# Substitutions in a minibinder against patatin

The target is patatin from Pentapetalae, and the sequence shown may be only one domain of it.

Target sequence: MSKSSSRGNFITILSIDGGGVRGIIPGVMLAYLESQLQELDGEDARIADYFDVIAGTSTGGLVTTMLTAPDANNRPLYSAKDIVPFYLEHCPKIFPQPT

Starting binder sequence: DEYRERMELVQRLMAAFGFSTASVNISPDSNMSRSEAIALGFDIMEYFRRLYGGIPVPVSIDIIGSDIYARDLDRDEWYRVRVEGGELFVRRIN

Here is the predicted structure of the unmutated complex.
Amino acid sequence: MSKSSSRGNFITILSIDGGGVRGIIPGVMLAYLESQLQELDGEDARIADYFDVIAGTSTGGLVTTMLTAPDANNRPLYSAKDIVPFYLEHCPKIFPQPT
Amino acid sequence: DEYRERMELVQRLMAAFGFSTASVNISPDSNMSRSEAIALGFDIMEYFRRLYGGIPVPVSIDIIGSDIYARDLDRDEWYRVRVEGGELFVRRIN
Repeated sequence: MSKSSSRGNFITILSIDGGGVRGIIPGVMLAYLESQLQELDGEDARIADYFDVIAGTSTGGLVTTMLTAPDANNRPLYSAKDIVPFYLEHCPKIFPQPT
Repeated sequence: DEYRERMELVQRLMAAFGFSTASVNISPDSNMSRSEAIALGFDIMEYFRRLYGGIPVPVSIDIIGSDIYARDLDRDEWYRVRVEGGELFVRRIN
């Protein structure tokens, strides 16, 4: 458990079970959580920086993808605050539209 | 250590907002692979989630040799975990 142990021997796991019906509730909570991590560790901190493994099911799978998708520099492409706007912009494509 | 303590705080914060987390520490004397430790982490997370009716439990797991220990970080309860035939057998030890 010391800092001298490889980070490969200390594994952190986040599981996102979809919870909220459209992903909006988890998105709001994750945006707030990430802002708190940024207050502690700096504006560039992302949730994916703290977890070696992030997994999810259903809507949680999409949230998981947004938290982990890399940019060209292997940094998280999206901030957690981007999740809700993403759902609002792409809702007709991702979820069945009401008729 | 300082990093582990920081991650335990993060795990408690994630659980307070409804997200399940685990941390897994594999001691140098263990033969458990990284992929096996990850799978075990998910199994233990699911065990405690079911135990508390779906409420996420922030869990810290230590794998020491062939022994597996789990700690419920919110309740500060310690457990010994044994895997037999793909099933978990969990016993509180404090």

All structures and binding outcomes here are computed predictions, with no experimental measurements behind them.

## Design 1: S66E

Problem: Is S66E, in a binder loop, predicted to weaken or strengthen the grip on the target?

Solution: Neither; the predicted grip is essentially unchanged. Neither serine nor glutamate makes lasting contact with the target, so the added charge has no evident partner. Elsewhere, binder R34 loses its hydrogen bond to the backbone of target G8, apparently at little cost. The starting binder remains the current lead.

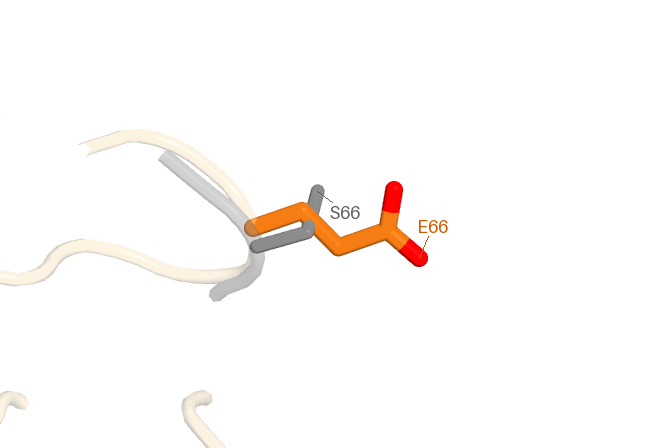
S66E, with the old side chain gray and the new one orange; target residues are blue in the close-ups, but none is near enough to appear here. Each close-up shows one of several predicted models, with close polar atoms joined by dashes; the text follows the consensus of the predictions, so the two can differ.

## Design 2: F19L/T21V

Problem: What does F19L/T21V, in the loop after the binder's first helix, do to predicted affinity?

Solution: It lowers predicted affinity. Binder F19 lies against a hydrophobic patch formed by target I16, P26, M29, L30 and L33, whereas the smaller leucine reaches only L30. Binder V21 keeps threonine's contacts with target L14 and F51. The vacated patch is the likelier cause, although the substitutions are not tested separately. Neither is kept.

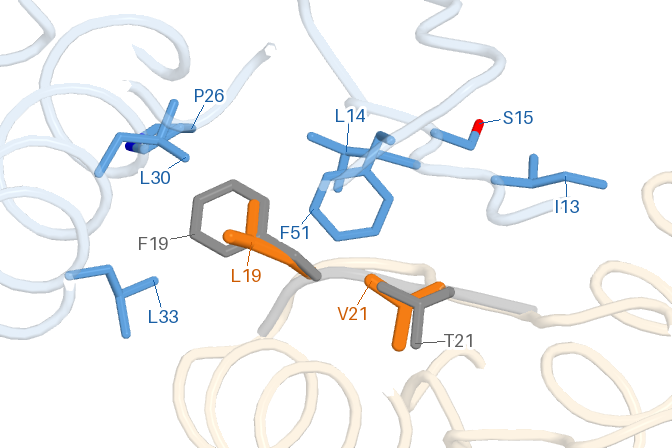
F19L/T21V with target L14, P26, L30, L33 and F51.

## Design 3: R4V/N25M

Problem: R4V/N25M, in the binder's first helix and first strand, would impair recognition of the target. True?

Solution: Not true; predicted recognition stays steady. Both binder positions touch target F10 before and after, and M25 also reaches target N9. Making these polar side chains hydrophobic seems to add little to the existing cover of the F10 ring. The current lead stands.

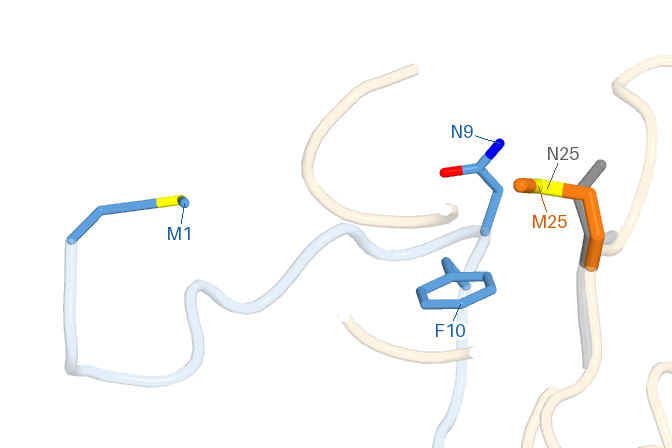
N25M with target M1, N9 and F10.

## Design 4: T21A/N25P

Problem: Predict the effect of T21A/N25P on complex formation.

Solution: Complex formation is predicted to be disfavoured. In the binder loop, the shorter A21 still touches target F51 but loses L14. Binder P25 keeps contact with target F10, yet proline restricts the backbone and may strain a strand whose neighbouring residues, V24 and I26, hydrogen-bond to the target. Either substitution could be responsible, and both are dropped.

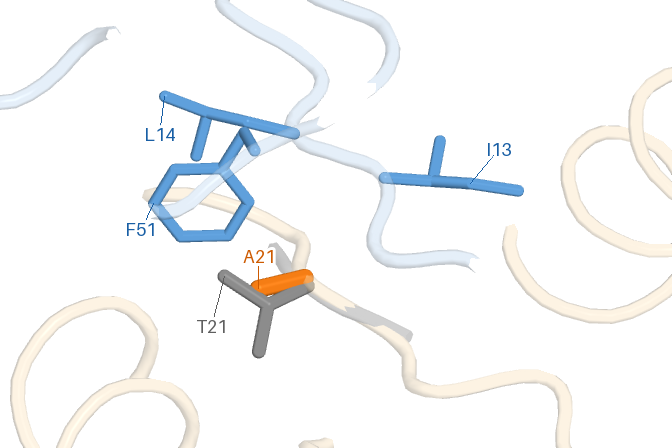
T21A with target I13, L14 and F51.

## Design 5: F42L

Problem: Is binding predicted to be weaker or stronger with F42L, in the binder's second helix?

Solution: Neither; predicted binding is about the same. Phenylalanine spans target I13, V53 and A55, while leucine retains only I13. This suggests that a medium-sized hydrophobic side chain suffices here and that the outer contacts contribute little. The current lead keeps F42.

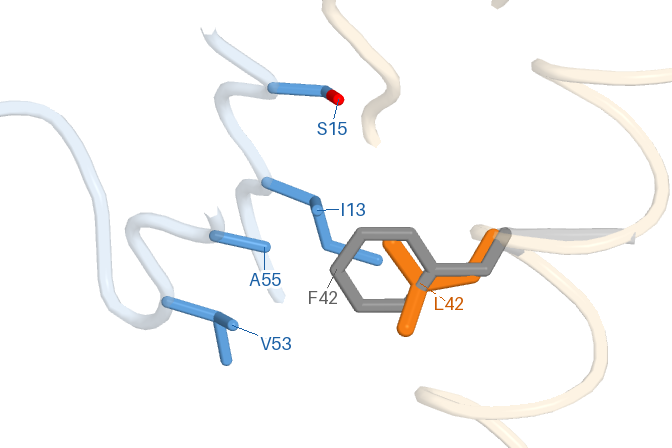
F42L with target I13, V53 and A55.

## Design 6: F19Y

Problem: Is F19Y predicted to weaken or strengthen the binder's grip?

Solution: It weakens the predicted grip. Tyrosine keeps target I16, P26 and L30 and gains a hydrogen bond to the P26 backbone, but it loses target M29 and L33. The hydroxyl probably shifts the ring within this nonpolar patch, and the new bond does not appear to repay the lost packing. F19 stays.

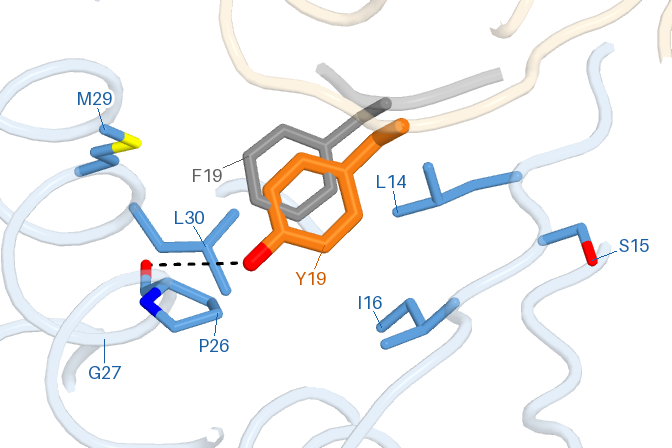
F19Y with target I16, P26, M29 and L30.

## Design 7: S23D

Problem: What does S23D, in the binder's first strand, do to predicted affinity?

Solution: It lowers predicted affinity. Serine touches target F10, whereas aspartate touches target T12 instead, and binder M7 also loses contact with F10. A carboxylate is costly to remove from water and finds no salt bridge here, which may explain the decline. The current lead is unchanged.

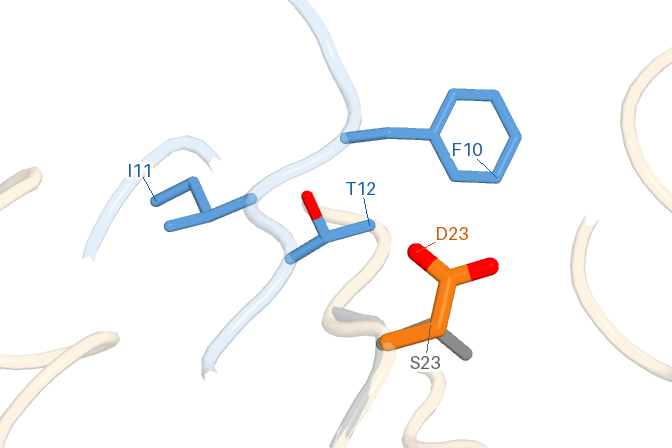
S23D with target F10, I11 and T12.

## Design 8: M14F

Problem: M14F, in the binder's first helix, would impair recognition of the target. True?

Solution: Not true; recognition is predicted to improve. Methionine contacts target L14, L33 and F51, and phenylalanine keeps these while extending to L37 and I47. The broad, rigid ring probably fills this hydrophobic pocket more completely, outweighing small losses elsewhere, such as binder T21's contact with target L14. This design becomes the current lead.

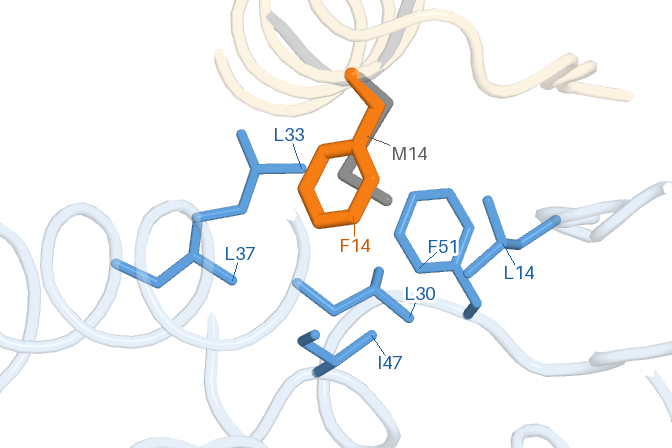
M14F with target L14, L30, L33, L37, I47 and F51.

## Design 9: F14M/E77L

Problem: Predict the effect of F14M/E77L on complex formation.

Solution: Complex formation is predicted to be disfavoured. Restoring methionine at binder position 14 gives up target L37 and I47. Position 77, in the binder's fourth strand, stays clear of the target as either glutamate or leucine. Since M14F alone helps, its reversal is the probable cause. The current lead retains F14 and E77.

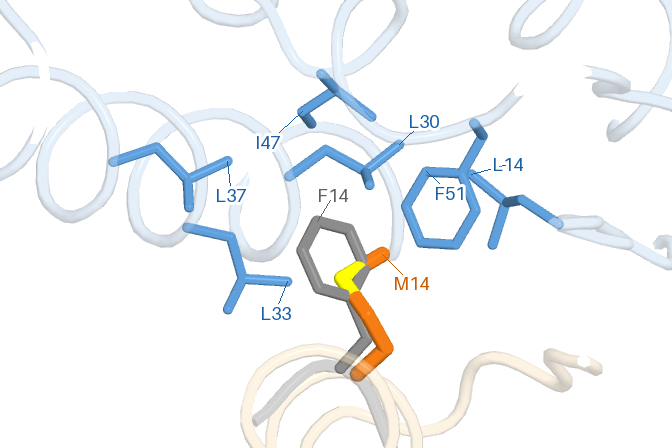
F14M with target L14, L30, L33, L37, I47 and F51.

## Design 10: R6K/V24W

Problem: Is binding predicted to be weaker or stronger with R6K/V24W?

Solution: Much weaker, by prediction. In the binder's first helix, K6 preserves arginine's salt bridge to target D41 while trading contact with target M1 for L40. Binder W24 keeps the backbone hydrogen bond to target I11 and adds packing against I11 and I13. However, binder I38 shifts from target I11 to I13, and binder N25 loses target F10. The bulky tryptophan may crowd the paired strands, though its effect is not isolated. Both substitutions are discarded.

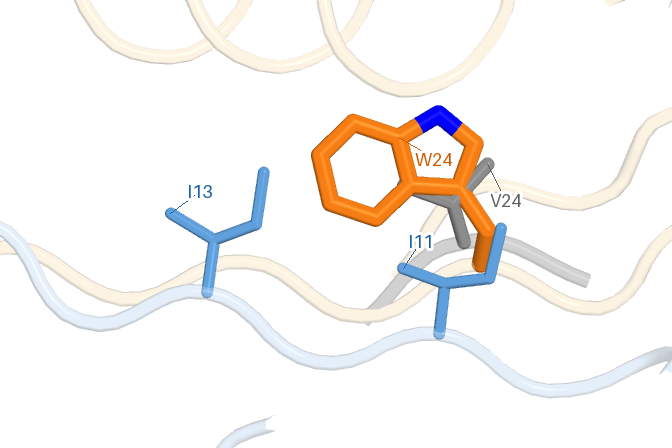
V24W with target I11 and I13.

## Design 11: R6N/A22P

Problem: Is R6N/A22P predicted to weaken or strengthen the binder's grip?

Solution: It strengthens the predicted grip. Binder N6 still touches target M1 but gives up the salt bridge to target D41, so that bridge appears dispensable. In the loop before the binder's first strand, P22 keeps alanine's backbone hydrogen bond to target I13 and now rests against that residue too. Proline may also hold the loop in a suitable shape. Neither substitution can be credited alone, and both enter the current lead.

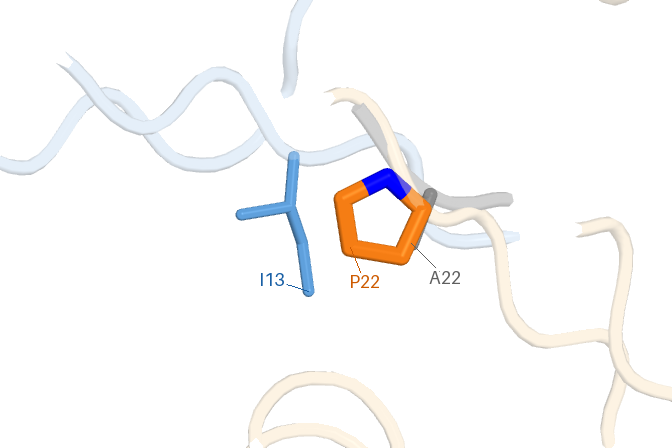
A22P with target I13.

## Design 12: Y3Q/Q11I

Problem: What does Y3Q/Q11I, in the binder's first helix, do to predicted affinity?

Solution: It lowers predicted affinity. Binder Y3 hydrogen-bonds to the backbone of target S5 and lies against target R7 and F10, while glutamine only grazes target S6. Binder position 11 is marginal either way, brushing target F10 as glutamine and F51 as isoleucine. Losing the tyrosine is the more plausible cause. The current lead stands.

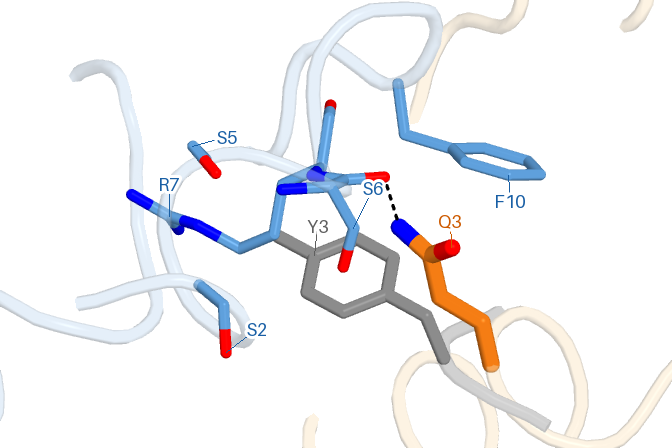
Y3Q with target S5, S6, R7 and F10.

## Design 13: N6D/T21W

Problem: N6D/T21W would impair recognition of the target. True?

Solution: True; predicted recognition is greatly impaired. In the current lead, binder N6 touches target M1 and binder T21 touches target F51. The new design cannot be placed reliably on the target, so its contacts offer no explanation. Tryptophan might be too large for the loop site, or aspartate might repel target D41, but both ideas are conjecture. Neither substitution is kept.

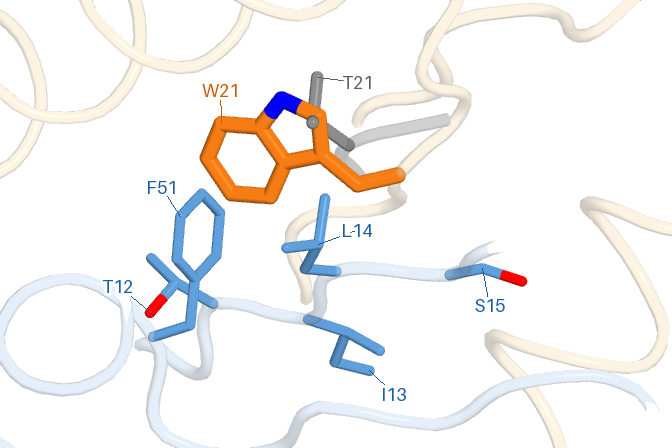
T21W with target I13, L14, S15 and F51.

## Design 14: I63V

Problem: Predict the effect of I63V, in the binder's second strand, on complex formation.

Solution: It is predicted to leave complex formation essentially unaffected. Neither side chain engages the target, and both are branched hydrophobic residues suited to a strand. Binder M45 picks up a contact with target S15, with no clear benefit. The current lead is unchanged.

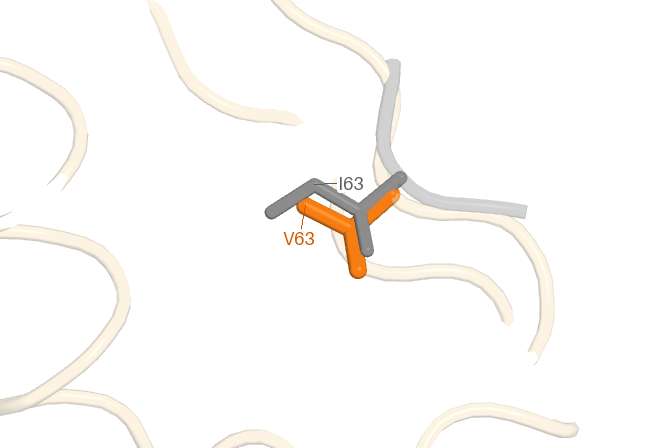
I63V, with no target residue close enough to be drawn.

## Design 15: R4M/F14L

Problem: Is binding predicted to be weaker or stronger with R4M/F14L?

Solution: Predicted binding is much weaker. Binder position 4 touches target F10 as either residue. In the current lead, binder F14 reaches target L14, L30, L33, L37, I47 and F51, but leucine retains only L33. An underfilled pocket is the likely cause, although F14L is not tested alone. A new salt bridge from binder R34 to target D52 does not rescue the design, which is dropped.

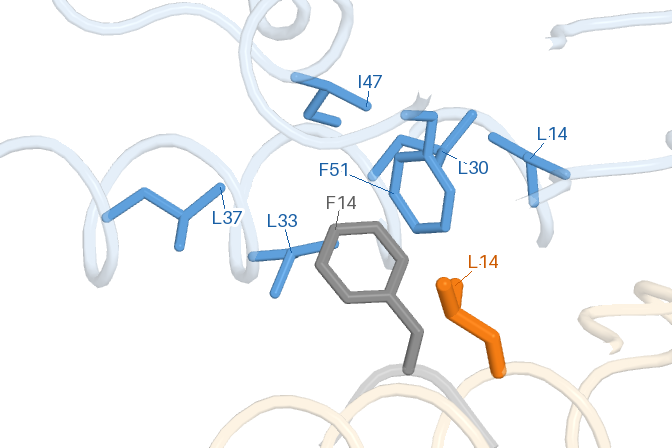
F14L with target L14, L30, L33, L37, I47 and F51.

## Design 16: V10I

Problem: Is V10I, in the binder's first helix, predicted to weaken or strengthen the grip?

Solution: Neither; the predicted grip hardly changes. Isoleucine keeps valine's contacts with target Y50 and F51 and also reaches target L37. The extra carbon seems to fit but adds little, perhaps because binder F14 already covers L37. The current lead keeps V10.

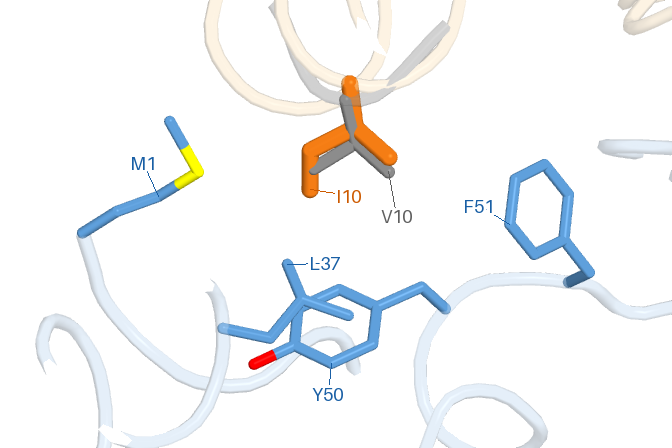
V10I with target L37, Y50 and F51.

## Design 17: A39R

Problem: What does A39R, in the binder's second helix, do to predicted affinity?

Solution: It leaves predicted affinity about the same. Although neighbouring binder I38 belongs to the interface, neither alanine nor arginine at position 39 holds a contact with the target. The long, charged side chain presumably points into solvent. It is not carried forward.

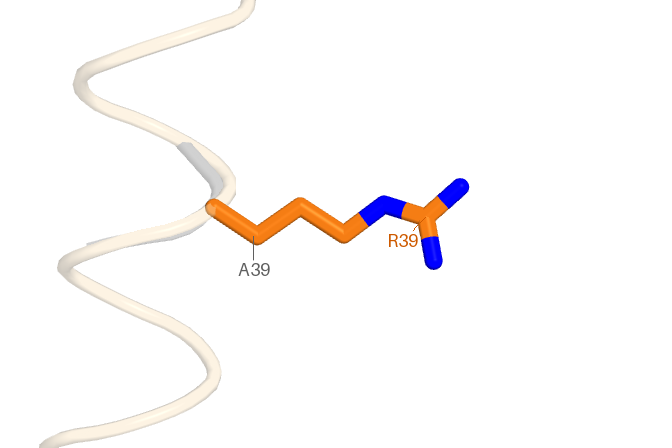
A39R, with no target residue near enough to be shown.

## Design 18: N6V/F14V

Problem: N6V/F14V would impair recognition of the target. True?

Solution: True; recognition is predicted to suffer severely. Binder V6 loses asparagine's contact with target M1, and binder V14 reaches only target L33 in the pocket. Nearby, binder V10 loses target Y50 and F51, and binder F17 loses target L33. Valine is small and a poor helix former, so the helix probably sits less snugly. The result resembles R4M/F14L and points to position 14, though N6V may contribute. The current lead stands.

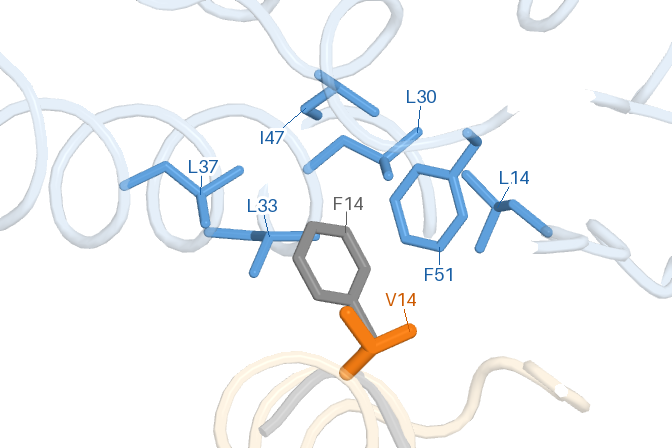
F14V with target L14, L30, L33, L37, I47 and F51.

## Design 19: D74N

Problem: Predict the effect of D74N, in a binder loop, on complex formation.

Solution: Complex formation is predicted to be largely unaffected. Neither aspartate nor asparagine makes a persistent target contact, so removing the charge probably matters little to the interface. The current lead is retained.

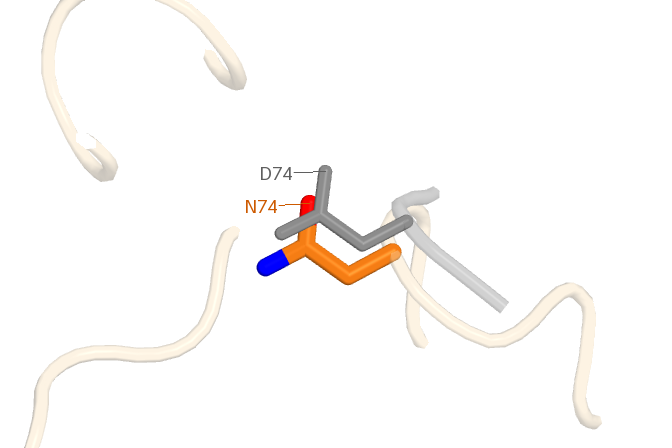
D74N, with no target residue within drawing range.

## The best design

The best design is design 11, which carries R6N/M14F/A22P. It is predicted to bind far better than the starting binder, and its interface is modelled with confidence.

Final binder sequence: DEYRENMELVQRLFAAFGFSTPSVNISPDSNMSRSEAIALGFDIMEYFRRLYGGIPVPVSIDIIGSDIYARDLDRDEWYRVRVEGGELFVRRIN

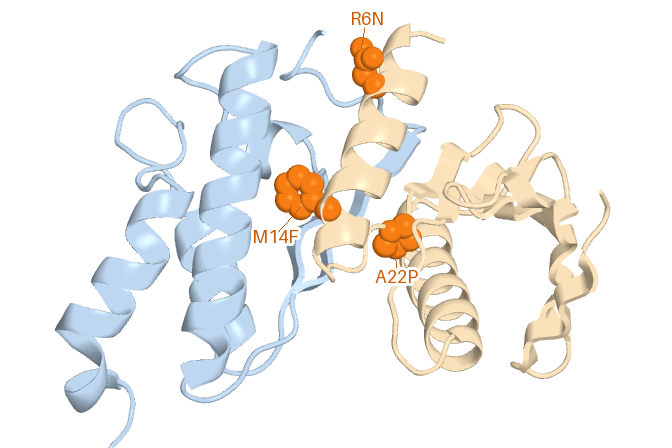
The whole final complex, with the target pale blue, the binder pale orange and the side chains that differ from the start as orange spheres.

## What this target wants from a binder

The predictions favour a hydrophobic surface anchored by phenylalanines at binder positions 14 and 19. F14 fills the pocket lined by target L14, L30, L33, L37, I47 and F51. Methionine does less well there, and designs with leucine or valine do far worse. F19 covers the adjoining patch around target I16, P26 and M29, where tyrosine and a design containing leucine both fall short. Binder M7, V10, L13 and F17 supply the surrounding nonpolar contacts, while Y3 appears useful against target S5, R7 and F10.

The modelled interface also relies on backbone hydrogen bonds from binder S20, P22, V24 and I26 to target S15, I13, I11 and N9, respectively. The predictions favour compact, uncharged side chains along this stretch, with proline at 22 helping in the company of N6. They argue against aspartate at 23 and, less certainly because those substitutions come in pairs, against tryptophan at 21 or 24, alanine at 21 and proline at 25.

Binder position 10 accepts valine or isoleucine, and position 42 accepts phenylalanine or leucine. The substitutions at 39, 63, 66 and 74, away from the target, make little predicted difference. Overall, the predictions favour filling the hydrophobic pockets and leaving the strand pairing uncrowded over adding salt bridges or hydrogen bonds at the expense of packing.